# Fitting a nanobody to a BFD-like [2Fe-2S]-binding protein

The target, a BFD-like [2Fe-2S]-binding domain-containing protein from a Deltaproteobacteria bacterium: MDELEQKARERAVIENLKPACLCNKIRKGTVLKAIQAGAKTFEQVGKRTGVGTGPCGGRRCGSLVRGMLGEPVVTCGDCGWPILSASSPQVCPRCEYARQES

The starting nanobody: QVQLVESGGGLVQPGGSLRLSCAASGRSFDYQFMNWVRQPPGKGLEWVSGINDIFHISTYADSVEGRFTIIRDNDKKMVYLQMTSLKTEDTAVYYCAKGAKIGTLEGLTYEGQGTQVTVSS

The site is largely helical. From the nanobody's CDR2 loop, Phe55 reaches a nonpolar patch formed by target Leu64, Gly67, Met68, Val73 and Pro82, while Asp53 and His56 meet target Arg11. Binder Ile57 and, from CDR3, Ile102 rest against target Leu32 and Met68. The nanobody's framework covers the target's N-terminal region.

All structures and binding effects here are computational predictions, with no experimental measurements behind them. Numbering is sequential along each chain and follows no antibody scheme. Each step mutates the template, meaning the best nanobody so far.

## Where CDR2 and CDR3 meet the target

Q: Step 1 changes Ala100 to Ser and Ile102 to Leu in CDR3. What happens?

A: Predicted binding is about the same, and the template stays. Ser100 sits against target Gly70, which alanine only grazes. Leu102 keeps target Leu32 and Ile35 but loses Met68, so a small gain may offset a small loss.

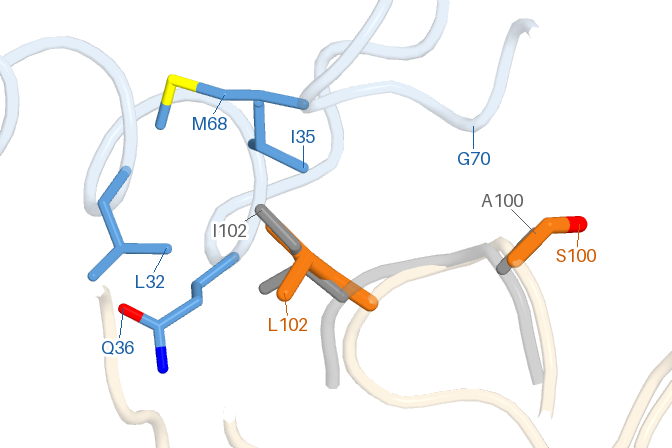
Ala100 to Ser and Ile102 to Leu, with old side chains gray, new ones orange, and target residues including Leu32, Ile35, Met68 and Gly70 blue. Here and below, any dashes link polar atoms that lie close in one sampled model; some don't hold up in repeat predictions, and the text doesn't count them.

Q: How does step 2, Ile54 to Asp with Lys101 to Ile, fare?

A: The pair is expected to hurt and is dropped. Ile54 lies against target strand residues Val73 and Thr75, while Lys101 skims target Leu69 and Gly70. The variant cannot be placed reliably. A carboxylate plausibly suits that strand surface poorly, but either mutation could be responsible.

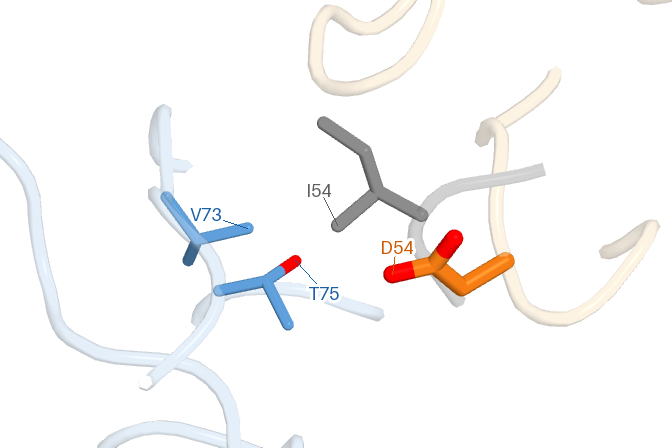
Ile54 to Asp beside target Val73 and Thr75.

Q: Step 3 takes His56 to Tyr and Thr59 to Asn. What is the effect?

A: The modelled interaction gets weaker, so neither is kept. His56 hydrogen-bonds to target Arg11 and touches Glu15, and Thr59 leans on target Leu32. With no dependable pose for the variant, tyrosine's bulk and the loss of threonine's methyl group are both possible causes.

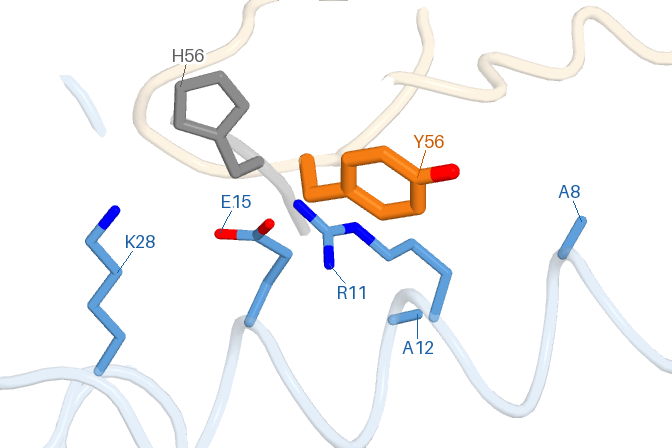
His56 to Tyr near target Arg11, Glu15 and Lys28.

Q: What follows from Ile54 to Tyr and Ile102 to Asn in step 4?

A: The calculation disfavors them, and the template stands. A large ring replaces the isoleucine beside target Val73 and Thr75, and a polar amide replaces the one against Leu32, Ile35 and Met68. Either might spoil the nonpolar fit, though the new arrangement is too uncertain to tell.

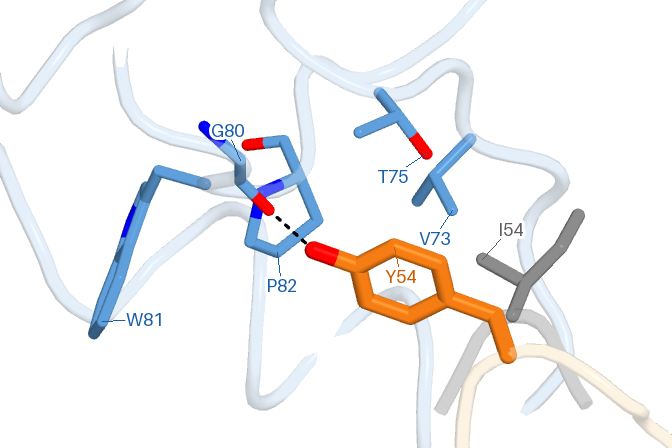
Ile54 to Tyr with target Val73, Thr75, Trp81 and Pro82.

Q: Step 5 combines His56 to Arg with Lys101 to Thr. How does it compare?

A: It is predicted to diminish binding and is set aside. No trustworthy pose emerges. Arginine might crowd or repel target Arg11, the histidine's hydrogen-bond partner, but its effect cannot be separated from that of Thr101.

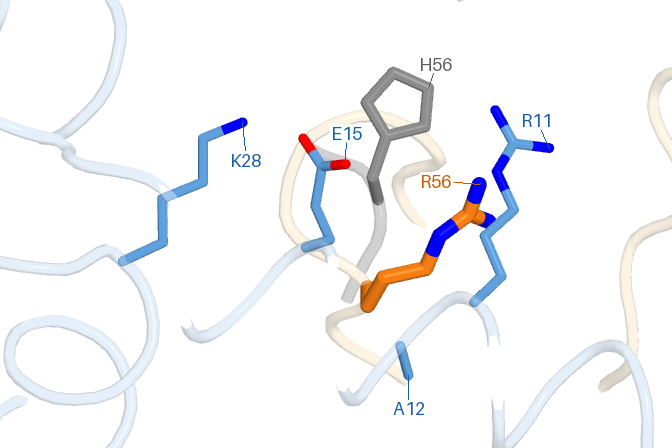
His56 to Arg near target Arg11, Ala12 and Glu15.

Q: Step 6 changes only Asp53 to Tyr. What results?

A: This is expected to reduce affinity, so Asp53 stays. Aspartate forms a salt bridge with target Arg11, whereas the tyrosine variant has no convincing placement. A bulky, neutral ring probably makes a poor substitute for a small acid here.

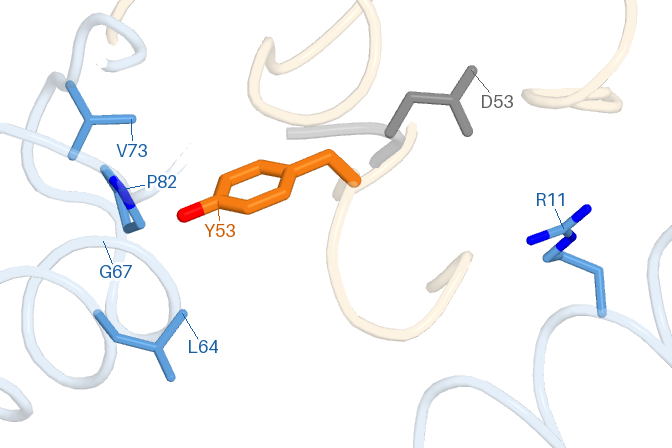
Asp53 to Tyr with target Arg11, Leu64 and Val73.

Q: What about Asp53 to Glu together with Gly103 to Tyr, in step 7?

A: The pair is predicted to boost binding and enters the template. Gly103 has no lasting target contact, but Tyr103 lies against target Ile35 and Leu69 and hydrogen-bonds to the Leu69 backbone. Binder Ala100 also settles onto target Gly70, while binder Ile102 loses target Ile35.

Glu53 does not hold the salt bridge to target Arg11 in this model. Tyrosine, offering a ring for nonpolar surface and a hydroxyl for the backbone, is a plausible contributor, but this step isolates neither mutation.

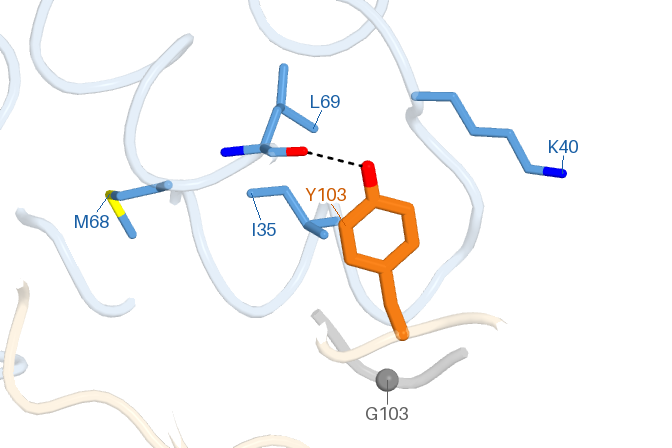
Gly103 to Tyr among target Ile35, Lys40, Met68 and Leu69.

## CDR2 and the helical face

Q: Step 8 turns Ile57 to Asp. Which way does the prediction move?

A: The modelled interaction gets weaker, and Ile57 remains. Isoleucine touches target Leu32 and Met68. Aspartate keeps Leu32 and gains a salt bridge to target Lys28, but gives up Met68. Elsewhere, binder Gln32 and Phe33 gain contacts, while Tyr80 and Ala100 lose theirs and Tyr103 loses its hydrogen bond. The new charge pair apparently cannot repay the lost nonpolar contact and the wider shifts.

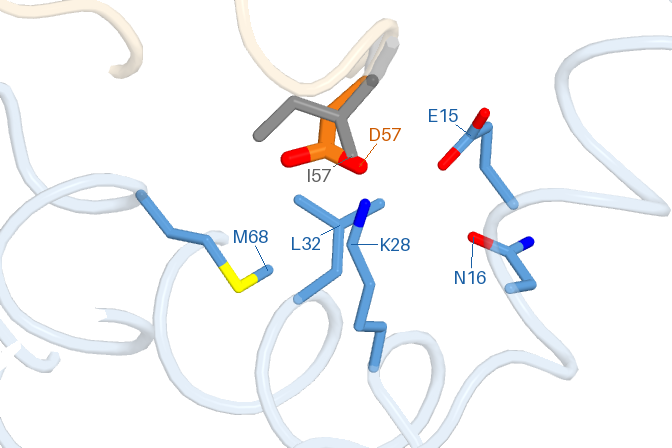
Ile57 to Asp with target Lys28, Leu32 and Met68.

Q: What does His56 to Gln do in step 9?

A: It is expected to reduce affinity sharply and is discarded. Histidine lies against target Arg11 and Glu15 and hydrogen-bonds to the arginine, while the variant cannot be positioned with confidence. Glutamine also makes hydrogen bonds, so that ability alone seems insufficient.

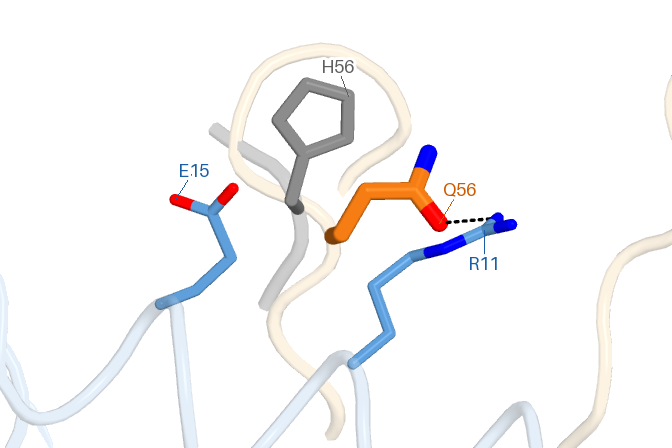
His56 to Gln beside target Arg11 and Glu15.

Q: Step 10 changes Phe55 to Thr. What is the outcome?

A: The calculation strongly disfavors it, leaving the template unchanged. Phe55 spans the target's nonpolar patch from Leu64 to Pro82, and its backbone hydrogen-bonds to target Lys28. The variant has no reliable pose, probably because threonine is too short and polar to cover that surface.

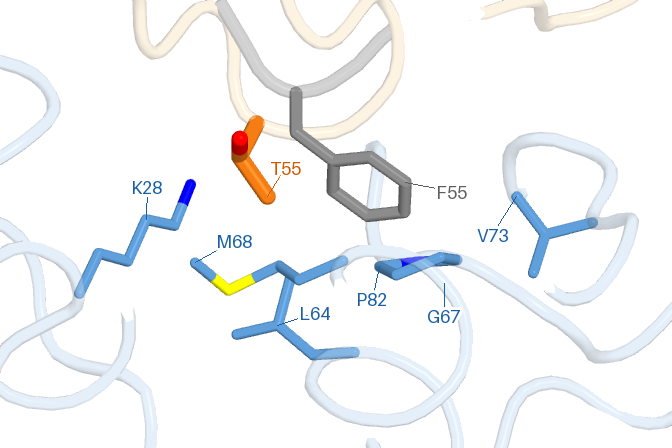
Phe55 to Thr among target Leu64, Met68, Val73 and Pro82.

Q: How do Phe55 to Glu and His56 to Lys perform in step 11?

A: Together they are expected to hurt badly, and the pair is dropped. The new contacts are uncertain. Putting a charge where phenylalanine covers nonpolar surface is likely costly, and could mask whatever lysine does near target Arg11 and Glu15.

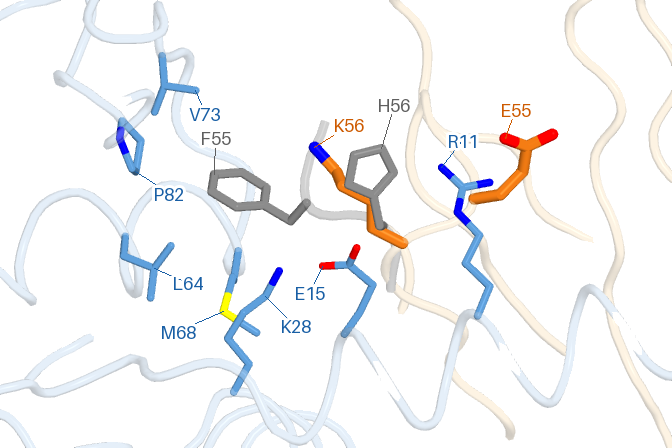
Phe55 to Glu and His56 to Lys, laid onto the earlier design's pose, with target Arg11, Glu15, Leu64 and Met68.

Q: Step 12 pairs Ile54 to Leu with His56 to Lys. What happens?

A: This combination is expected to enhance affinity and becomes the template. In this background, either residue at position 54 only brushes target Val73. Lys56 stays against target Arg11 and Glu15 without histidine's hydrogen bond, and binder Ile71 and Tyr80 lose target Ala8 and Leu4, respectively.

These contacts do not explain the gain. Lysine's charge may complement Glu15, although no salt bridge appears, and the arginine variant in step 5 cautions against assuming that any positive residue will do.

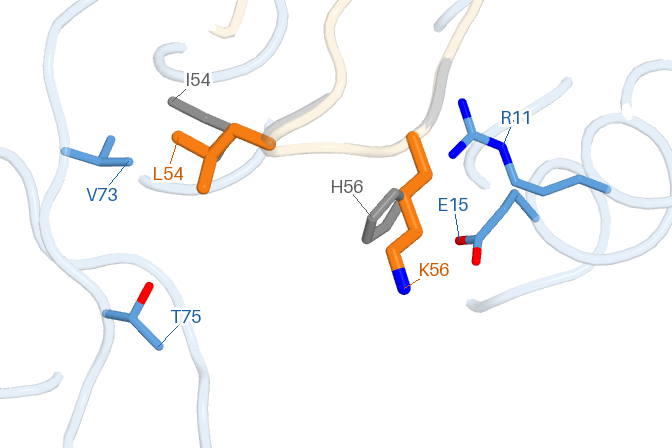
Ile54 to Leu and His56 to Lys with target Arg11, Glu15, Val73 and Thr75.

## Around target Arg11 and Glu15

Q: Step 13 changes Lys56 to His and Ser58 to Thr. What is the effect?

A: The pair is predicted to diminish binding greatly and is not kept. His56 recovers its hydrogen bond to target Arg11, and the contacts of binder Ile71 and Tyr80 return. Position 58 remains marginal, grazing target Ala12 and Leu32 instead of Leu32 and Gln36.

However, the salt bridge that Glu53 makes with target Arg11 in the current template disappears, as do Ala100's contact and Tyr103's hydrogen bond. These indirect losses may outweigh what is restored.

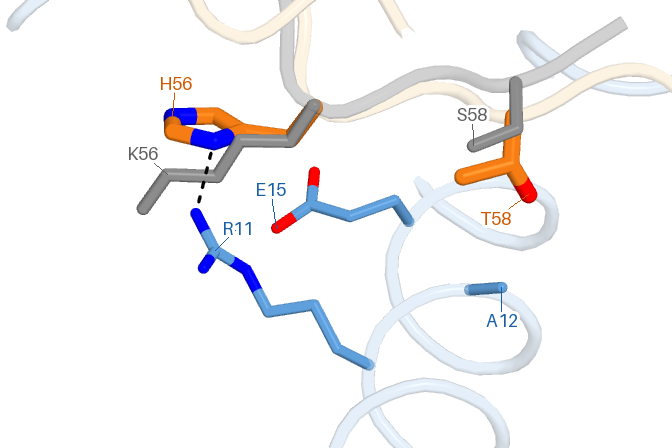
Lys56 to His and Ser58 to Thr near target Arg11, Ala12 and Glu15.

Q: And Lys56 to His alone, in step 14?

A: The modelled interaction gets weaker, so Lys56 stays. Both residues touch target Arg11 and Glu15, and only histidine hydrogen-bonds to Arg11, so an extra bond need not improve a design. This comparison isolates a preference for lysine, and suggests that Thr58 adds to the larger loss in step 13.

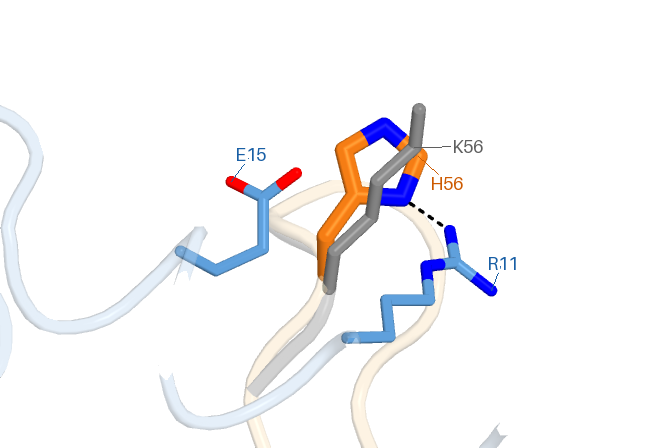
Lys56 to His beside target Arg11 and Glu15.

Q: Step 15 takes Glu53 to Asp. How does it fare?

A: It is expected to hurt considerably, and Glu53 is retained. The salt bridge to target Arg11 vanishes, along with binder Ala100's contact with target Gly70. Aspartate makes that bridge in the starting design, so the reach required apparently depends on the surrounding residues.

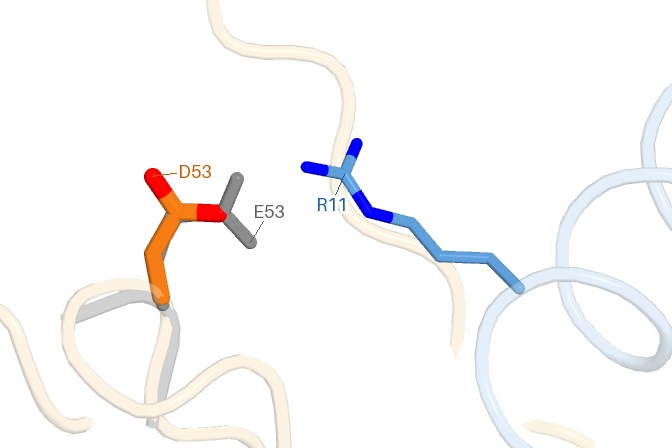
Glu53 to Asp with target Arg11.

## Around target Leu64 and Pro82

Q: What comes of Phe55 to Tyr and Lys56 to Tyr in step 16?

A: They are heavily disfavored by the calculation, and neither is adopted. The variant's placement is unresolved. One mutation brings a hydroxyl to the nonpolar patch, and the other replaces a flexible, charged chain beside target Arg11 and Glu15 with a ring. Either could be at fault.

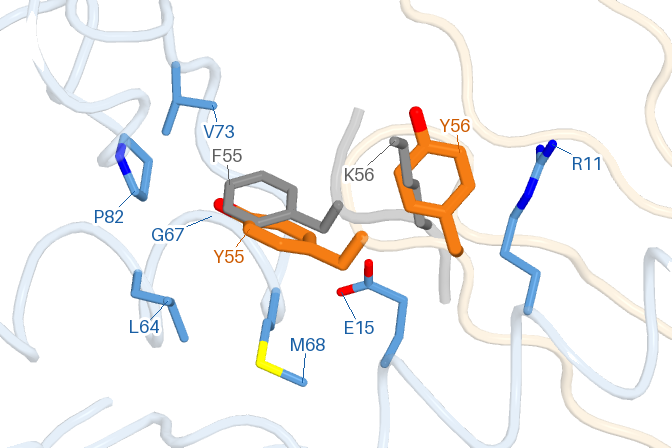
Phe55 to Tyr and Lys56 to Tyr with target Arg11, Glu15, Leu64 and Pro82.

Q: Step 17 changes Phe55 to Met. What results?

A: Methionine is predicted to boost binding and joins the template. It preserves the backbone hydrogen bond to target Lys28 and the contacts with Leu64, Gly67, Met68 and Pro82. It loses Val73, and binder Lys56 no longer touches target Arg11. A flexible nonpolar chain may fit the patch more comfortably than a rigid ring, but the contacts alone do not account for the improvement.

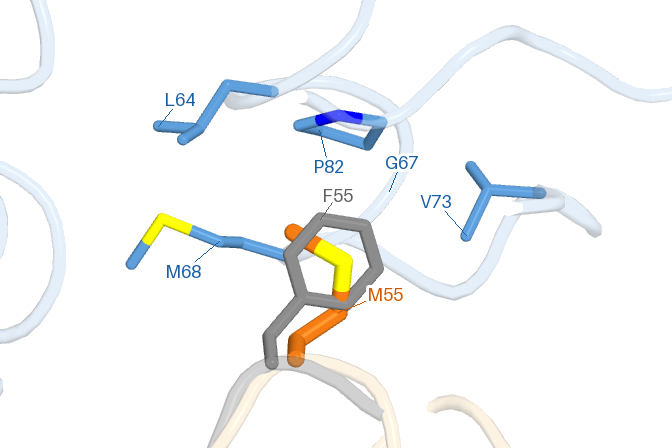
Phe55 to Met among target Leu64, Gly67, Met68, Val73 and Pro82.

## The whole interface

The best design overall: QVQLVESGGGLVQPGGSLRLSCAASGRSFDYQFMNWVRQPPGKGLEWVSGINELMKISTYADSVEGRFTIIRDNDKKMVYLQMTSLKTEDTAVYYCAKGAKIYTLEGLTYEGQGTQVTVSS

It carries Asp53 to Glu, Ile54 to Leu, Phe55 to Met, His56 to Lys and Gly103 to Tyr. The calculation strongly favors it over the start, with moderate confidence in the modelled interface.

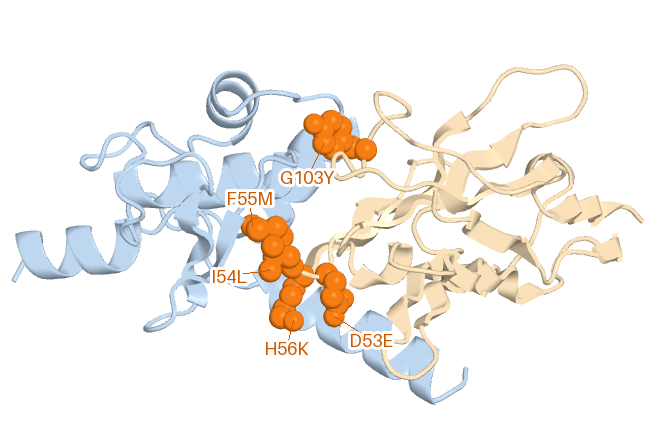
The final complex, with the target pale blue, the binder pale orange, and side chains that differ from the start as orange spheres.

The predictions favor a nonpolar center, with binder Met55 on the target's Leu64 patch and binder Ile57 against target Leu32 and Met68. Beside it, they prefer glutamate at 53, long enough to reach target Arg11, and lysine at 56, next to target Glu15. Tyr103 extends the interface to target Ile35 and Leu69, and Leu54 meets target Val73, though neither mutation is tested alone.

The framework supplies further contacts, including salt bridges from binder Arg19 and Glu65 to target Asp2 and Lys33, respectively. No step probes their importance.

The predictions argue against threonine at 55, aspartate at 57, glutamine at 56 and tyrosine at 53, and against shortening Glu53 in the remodelled loop. Paired mutations also cast doubt on glutamate or tyrosine at 55 and threonine at 58. On this surface, they favor preserving the nonpolar fit and its neighboring contacts over adding a salt bridge or hydrogen bond at their expense.